# A nanobody against a DUF2441 domain-containing protein

The surface this nanobody covered, on a DUF2441 domain-containing protein from an unclassified Niallia, combined aromatic and aliphatic side chains with loops rich in charged residues. The starting design reached it mainly through CDR3, with help from CDR1 and the framework. All structures and binding outcomes here were computed, and none was checked by experiment.

Target: MSEEYFHVSRDDLKIGSILEAKYGQIIQDSRYFMFNDLNYSQYLKEMIIEEERVQSFPKIPSRLKCIYVVDSIELAKKYLKEFNKEFIYRVKITDGIIHKVDMKWMDYNRQSLENIREIARRYFSGQTIGQDTFIECLVEGTVVIENKIYI

Starting nanobody: QVQLQESGGGLVQAGGSLRLSCTASGRGFSEYAMGWFRQAPGKDREFVAAIDGKGTVLDNAGSVKGRFTISRDNAKNTVYLQMNSLKPEDTAVYYCAADYGDYRDLSDVDLYWGQGTQVTVSS

Predicted complex (target, then binder):
């Protein structure tokens, strides 16, 4: 039985459009991390996480190049509320790699550099954090908007 | 999402003043940090000034410190750039930007740009 996948966005996207790796594009844009000192902190964290992925899990999709989806409407609704997003879309993944991770590992800010690398290893391995686990899907492939979900 | 529209650009003599405005449509304006960038012909877009959702100035580029002031009016969904003591090197297209991010824990970012307004400073 094929799974349904959902993308949660602040953007009003057109049916039939192909999603871009917006998060990774923004994080790596120098206009973004020069905009605000907190953006520098986030950029540096993501660079350390990506370095650890390359070293320890090179076949797993990169947070900087992937599309983020969830595999249930219930998770999509929770994501929409938690991150103050605006839209939920059902999507079709036509080719590529899908890797499931617990996004709650990324809640651990203010960590030392070694702690960030350890958190990245747990995240990319697919280990769950436990009681507050929230599974997101990292997609390296083509993701197409099928329709908007009205809540 | 927010859609941004700049206004107030034009031609001004060196030493003069202009005030740029950027009006946001969409919801949640006060949740966004707002900023101004500029791009002179043949150059990269460079940072000018930024202000957080509460109206606290985050930064100003060194080349404009003391001359440009960023401010915002959340009731009007508008951010301003007051430009005084203008110099020919301030000639550029000025862009408004809106930055949304949850910097506490999870990485969630969005960045929106206006279409720009031309400022030309004559000698």
């Amino acid at each position: 039985m094929s799974e349904e996948y959902f993308h949660v966005s602040r953007d009003d996207l057109k049916i039939g459009s192909i999603l871009e790796a917006k998060y990774g594009q923004i994080i790596q844009d120098s206009r973004y991390f020069m905009f605000n000192d907190l953006n520098y902190s986030q950029y540096l964290k993501e660079m350390i996480i990506e370095e650890e992925r390359v070293q320890s899990f090179p076949k797993i999709p990169s947070r900087l190049k992937c599309i983020y989806v969830v595999d249930s409407i219930e998770l999509a609704k929770k994501y929409l509320k938690e991150f103050n997003k605006e839209f939920i879309y059902r999507v079709k993944i036509t080719d590529g790699i899908i890797h499931k991770v617990d996004m709650k590992w990324m809640d651990y800010n203010r960590q030392s550099l070694e702690n960030i690398r350890e958190i990245a290893r747990r995240y990319f391995s697919g280990q769950t954090i436990g009681q507050d686990t929230f599974i997101e899907c990292l997609v390296e492939g083509t993701v197409v908007i099928e329709n908007k979900i009205y809540i | 999402q927010v859609q941004l529209q700049e206004s107030g650009g034009g031609l001004v003599q060196a030493g003069g003043s202009l005030r740029l405005s950027c009006t946001a449509s969409g919801r949640g304006f006060s949740e966004y940090a707002m900023g101004w960038f500029r791009q002179a012909p043949g150059k990269d877009r460079e940072f000018v000034a930024a202000i957080d959702g509460k109206g606290t100035v985050l930064d100003n580029a060194g080349s404009v410190k003391g001359r440009f002031t960023i401010s915002r009016d959340n009731a009007k969904n508008t951010v301003y750039l007051q430009m005084n003591s203008l110099k020919p090197e301030d000639t550029a297209v000025y862009y408004c930007a809106a930055d949304y991010g949850d910097y506490r824990d999870l990485s969630d970012v969005d960045l929106y740009w206006g279409q720009g307004t031309q400022v030309t400073v004559s000698s």

Numbering is sequential along each chain, rather than by an antibody scheme. Residues belong to the nanobody unless marked as the target's. Each candidate was made from, and compared with, the incumbent, the best design so far.

## CDR3 and the aromatic surface

With D99L and L106P, computed binding went up. Leu99 kept the old aspartate's packing on target Tyr32 and Phe35, giving up a hydrogen bond to target Asn39 but plausibly suiting those rings better. The pose shifted, and where Leu106 had touched target Phe83, Met103 and Asp107, Pro106 lay against target Tyr23 and Tyr68. Both edits were kept.

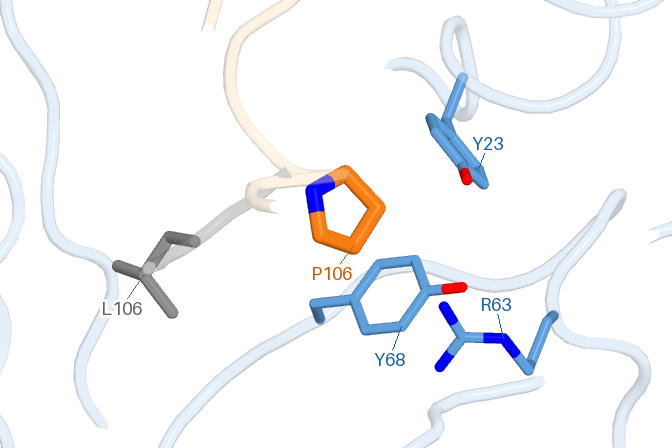
L106P near target Tyr23, Arg63 and Tyr68, with the old binder laid onto the new pose, the old side chain gray, the new orange and target residues blue. Dashes in these pictures mark polar contacts in a single prediction; the text follows the consensus of the predictions, so the two can differ.

A33S, G101L and L111I together scored above the incumbent. Ser33 traded packing on target Phe35 for a hydrogen bond to target Asp37. Gly101 had made no steady contact, whereas Leu101 reached target Tyr23, Ile27 and Leu38, a natural setting for a hydrophobic side chain. Position 111 stayed on target Ile26 but exchanged target Asp29 and Arg31 for target Tyr32 and Phe35. Added nonpolar packing may explain the gain, and all three edits were carried forward.

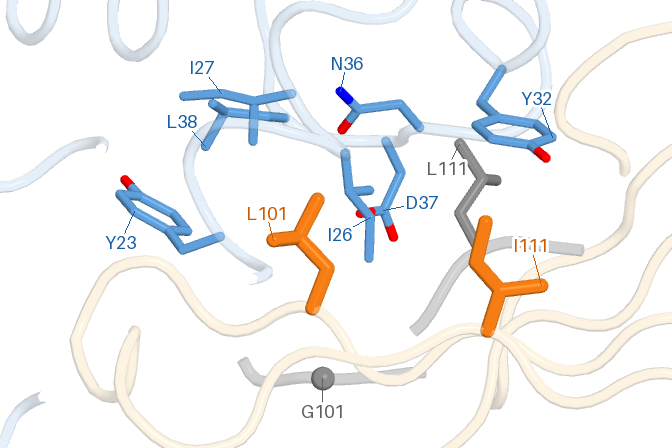
L111I and G101L among target Tyr23, Ile26, Ile27, Tyr32 and Leu38.

The pair Y32E and V109E was computed to be strongly unfavorable. Tyr32 had only grazed target Arg10, and Glu32 found no steady partner. Val109 had rested on target Tyr23 and Ile26, and Glu109 kept just the tyrosine. A carboxylate probably fitted this greasy spot poorly.

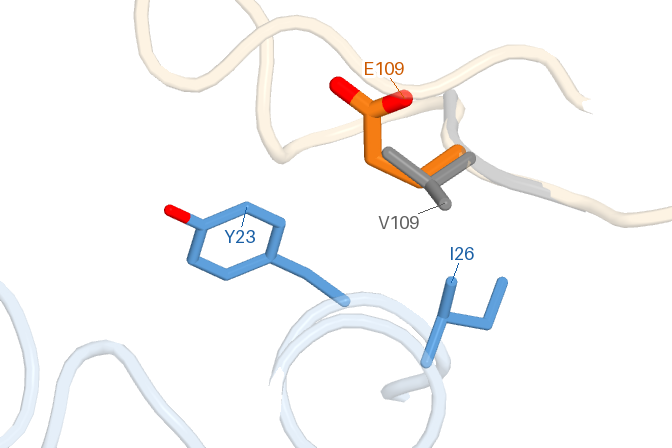
V109E beside target Tyr23 and Ile26.

## The polar margins

S33D with D110E lowered computed binding. Asp33 lost the serine's hydrogen bond to target Asp37, perhaps through charge repulsion, and lay on target Phe35 instead. Glu110 preserved the aspartate's salt bridge to target Lys22, so its contacts showed no obvious fault.

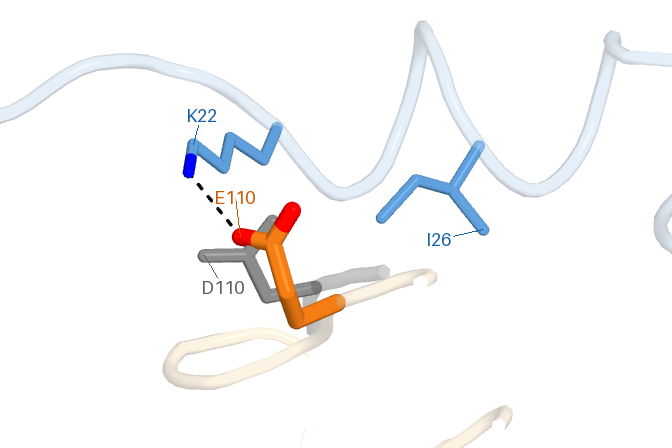
D110E near target Lys22 and Ile26.

The candidate carrying L99F and S107A scored below the incumbent. Phe99 touched target Phe35 as leucine had, gaining no partner for its bulk. Ala107 stayed against target Tyr68 but lacked the hydroxyl that had bonded to target Tyr79.

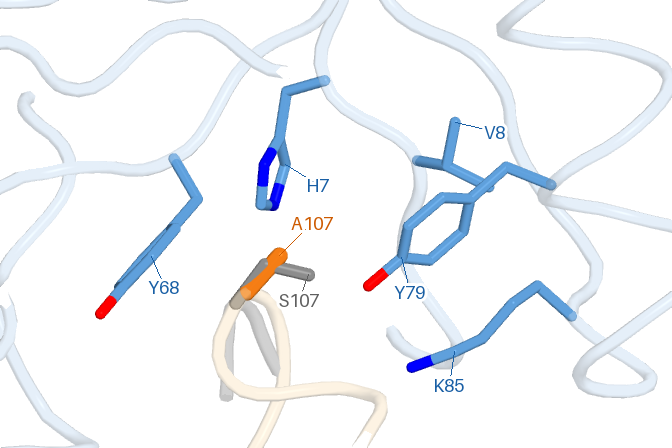
S107A near target Tyr68, Tyr79 and Lys85.

G28N and S107G raised computed binding. Where Gly28 had no steady contact, Asn28 hydrogen-bonded to target Asn84, including its backbone, while Glu31 let go of that residue. Gly107 only brushed target His7 and Tyr68, so the serine's bond to target Tyr79 was dispensable in this combination. The new amide or a freer CDR3 backbone could have helped, and both edits joined the incumbent.

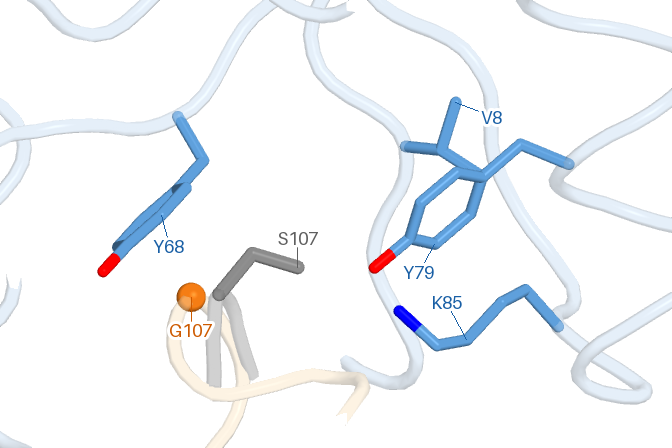
S107G near target Tyr68, Tyr79 and Lys85.

Computed binding fell sharply with M34D and D110Y. Position 34 hardly touched target Phe35 in either form, but it usually points into a nanobody's core, where charge is costly. Tyr110 hydrogen-bonded to target Ser9 and packed on target Asp11, giving up the salt bridge to target Lys22.

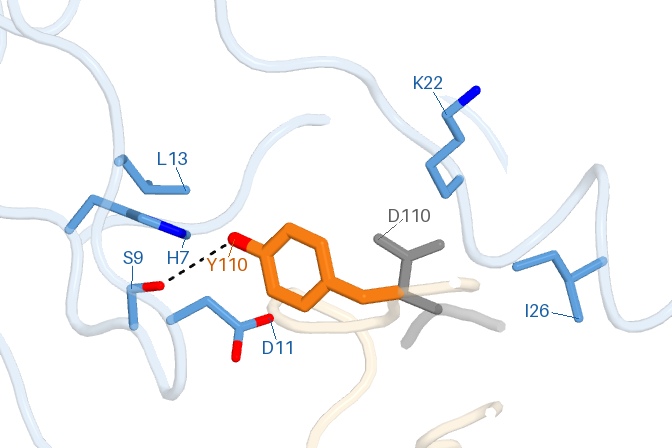
D110Y among target Ser9, Asp11 and Lys22.

## Around the target's Phe83 and Asn84

R27F plus D102Y scored far below the incumbent and yielded no reliable pose. Arg27 had hydrogen-bonded to target Asn84 and paired with target Glu86, which phenylalanine cannot do. Asp102 had scarcely met target Phe83, and without a dependable structure the tyrosine's role stayed unclear.

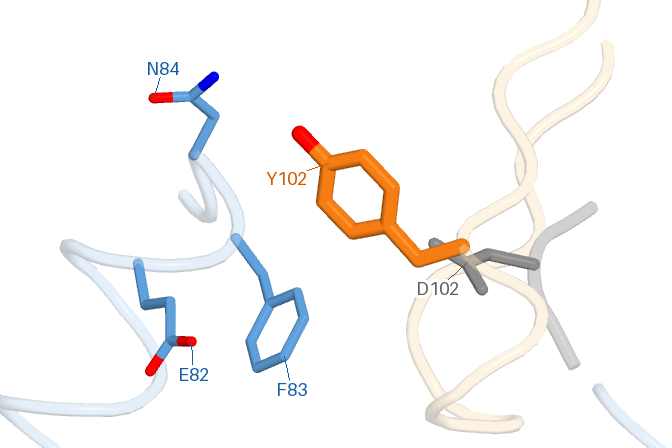
D102Y near target Glu82, Phe83 and Asn84.

D105I and P106V were computed to be very unfavorable. Asp105 had hydrogen-bonded to target Tyr79, packed on target Phe83 and formed a salt bridge with target Lys85. In the shifted pose, Ile105 lay on target Asp107 instead, and Val106 left the proline's place on target Tyr23 and Tyr68. The loop seemed to have lost both a polar anchor and its shape.

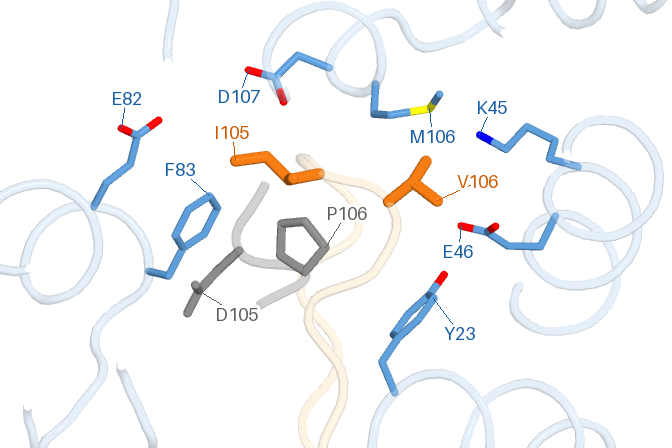
D105I and P106V near target Tyr23, Phe83, Met106 and Asp107, with the old binder laid onto the new pose.

For E31D, S33A and L101G, computed binding dropped steeply. The shorter Asp31 lost the salt bridge to target Arg10, while Ala33 packed on target Phe35 as Ser33 had in this incumbent. Gly101 surrendered the leucine's contacts with target Tyr23, Ile27 and Asn36, consistent with that site needing a side chain.

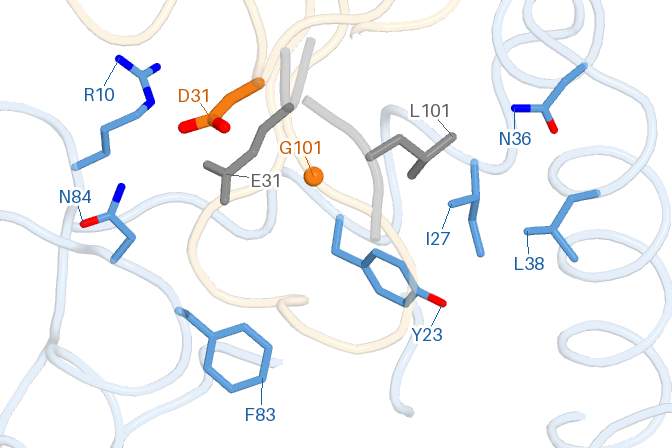
L101G and E31D with target Arg10, Tyr23, Ile27 and Asn36.

N28T with D110F came in below the incumbent. Thr28 lost the asparagine's hydrogen bonds to target Asn84, and Phe110 exchanged the salt bridge to target Lys22 for packing on target Arg10 and Asp11. As in the tyrosine candidate, an aromatic ring here accompanied a loss.

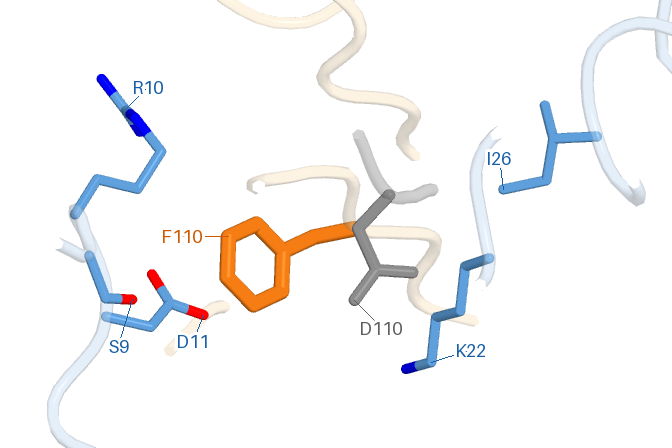
D110F among target Arg10, Asp11 and Lys22.

## Along the CDR3 loop

The combination of R27S, R104L and P106D was computed to be highly unfavorable, and its placement could not be trusted. It removed the Arg27 links to target Asn84 and Glu86, the Arg104 packing on target Phe83 and Asp107, and the proline against target Tyr23 and Tyr68. Any of these could have mattered.

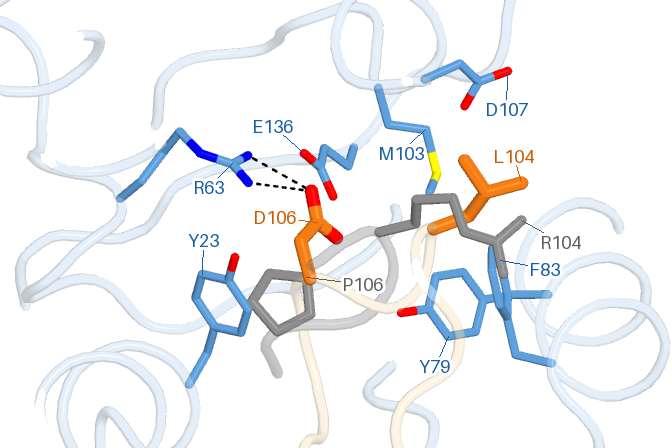
P106D and R104L near target Tyr23, Phe83 and Asp107.

S33N and D108K sent computed binding far down. Asn33 stayed on target Phe35 and added a hydrogen bond to its backbone. Asp108 had bonded to the backbone of target Arg10 and paired with target Lys85, whereas Lys108 lay on target Tyr23 and Tyr68 and paired with target Glu136. The new salt bridge apparently did not make up for leaving that basic site.

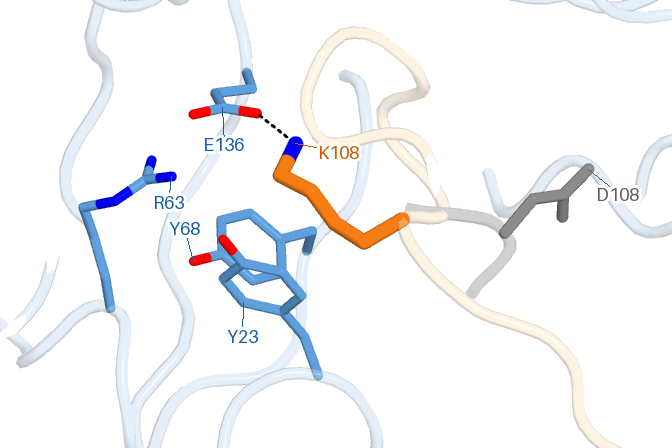
D108K near target Tyr23, Tyr68 and Glu136, with the old binder laid onto the new pose.

Y100W and L101F together were computed to be unfavorable. Trp100 packed on target Arg10 like the tyrosine before it. Phe101 kept target Tyr23 and Ile27 and swapped target Asn36 for Ile26. These contacts explained little, though the Asn28 bonds to target Asn84 vanished, perhaps because larger rings nudged the binder.

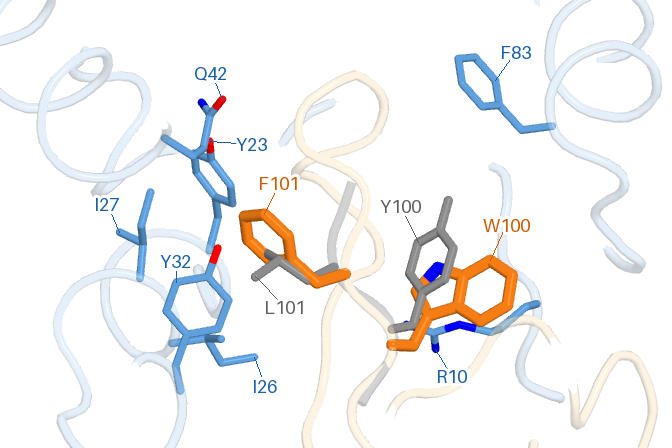
L101F and Y100W with target Arg10, Tyr23, Ile26 and Ile27.

With Y103V and P106Y, the candidate scored well below the incumbent. Val103 retained target Gln42 but lost the packing on target Tyr108 and a backbone hydrogen bond to target Arg63. Tyr106 kept the proline's partners and added target Arg63, Met103 and Met106. Broader contact did not rescue the pair, possibly because proline also set the loop's shape.

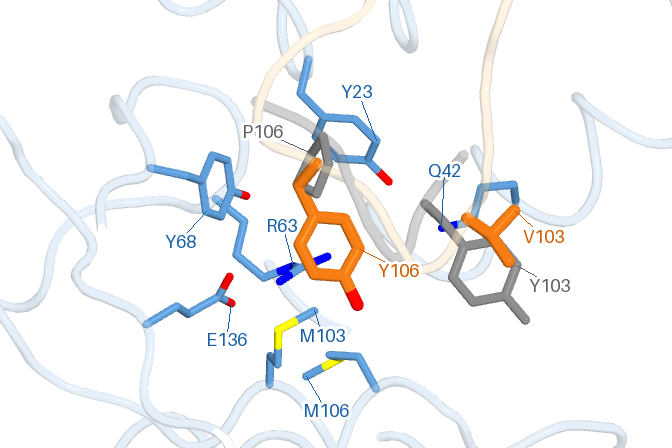
P106Y and Y103V among target Tyr23, Gln42, Arg63 and Tyr68.

G35N, A98H and Y112R caused a large fall in computed binding. Gly35 and Ala98 had sat just within reach of target Phe35, and their bulkier replacements made no steady contact, perhaps crowding the nanobody itself. Arg112 lost the tyrosine's hydrogen bond and packing with target Asp11, forming no salt bridge despite its opposite charge.

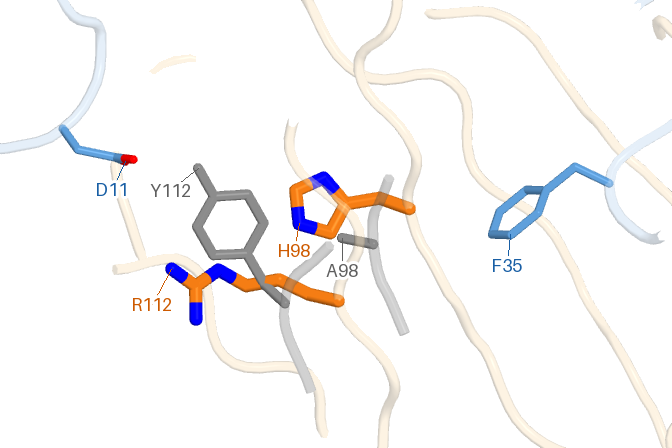
Y112R and A98H with target Asp11 and Phe35.

D102W paired with Y103H scored far below the incumbent, with no credible pose. Asp102 had only skimmed target Phe83, while Tyr103 had engaged target Gln42, Tyr108 and Arg63. Both candidates with an aromatic residue at 102 lacked a reliable pose, but each carried another edit, leaving the cause open.

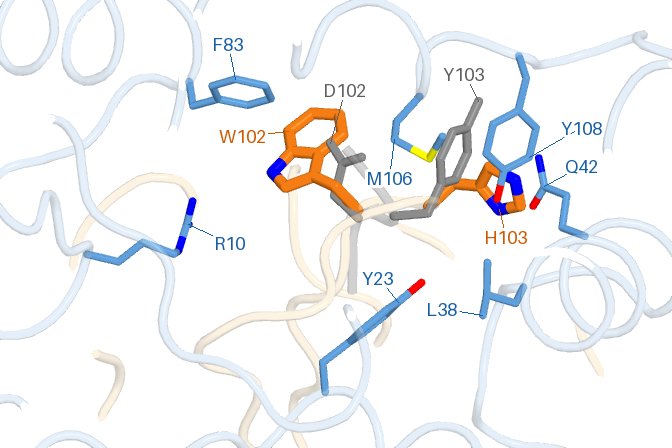
Y103H and D102W near target Gln42, Phe83 and Tyr108, with the variant laid onto the earlier design's pose.

## The whole interface

The best design carried G28N, A33S, D99L, G101L, L106P, S107G and L111I. Its computed binding was far above that of the start, and its predicted interface was moderately confident.

Final nanobody: QVQLQESGGGLVQAGGSLRLSCTASGRNFSEYSMGWFRQAPGKDREFVAAIDGKGTVLDNAGSVKGRFTISRDNAKNTVYLQMNSLKPEDTAVYYCAALYLDYRDPGDVDIYWGQGTQVTVSS

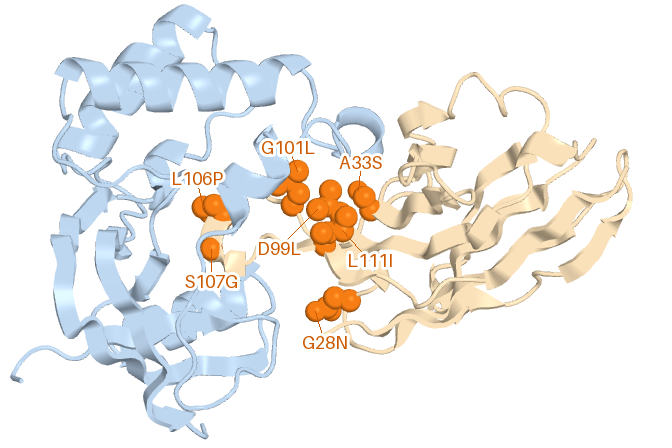
The final complex, with the target pale blue, the binder pale orange and side chains that differ from the start as orange spheres.

Because edits came in groups, each preference is an inference. The predictions favored medium-sized hydrophobic side chains on the target's Tyr23, Ile26, Ile27, Tyr32 and Phe35, supplied by Leu99, Leu101, Val109 and Ile111. They also favored Pro106 against target Tyr23 and Tyr68, a glycine next to it, Tyr103 on target Gln42 and Tyr108, and a small serine at 33.

Around that core, they favored matched polar partners: Asp105 and Asp108 for target Lys85, Asp110 for target Lys22, Glu31 for target Arg10, Tyr112 for target Asp11, Arg27 for target Glu86 and Asn28 for target Asn84. By the same predictions, the things to avoid were charge on the hydrophobic patch, removing or reversing these pairings, replacing the proline, and aromatic bulk at 99, 101, 102 or 110.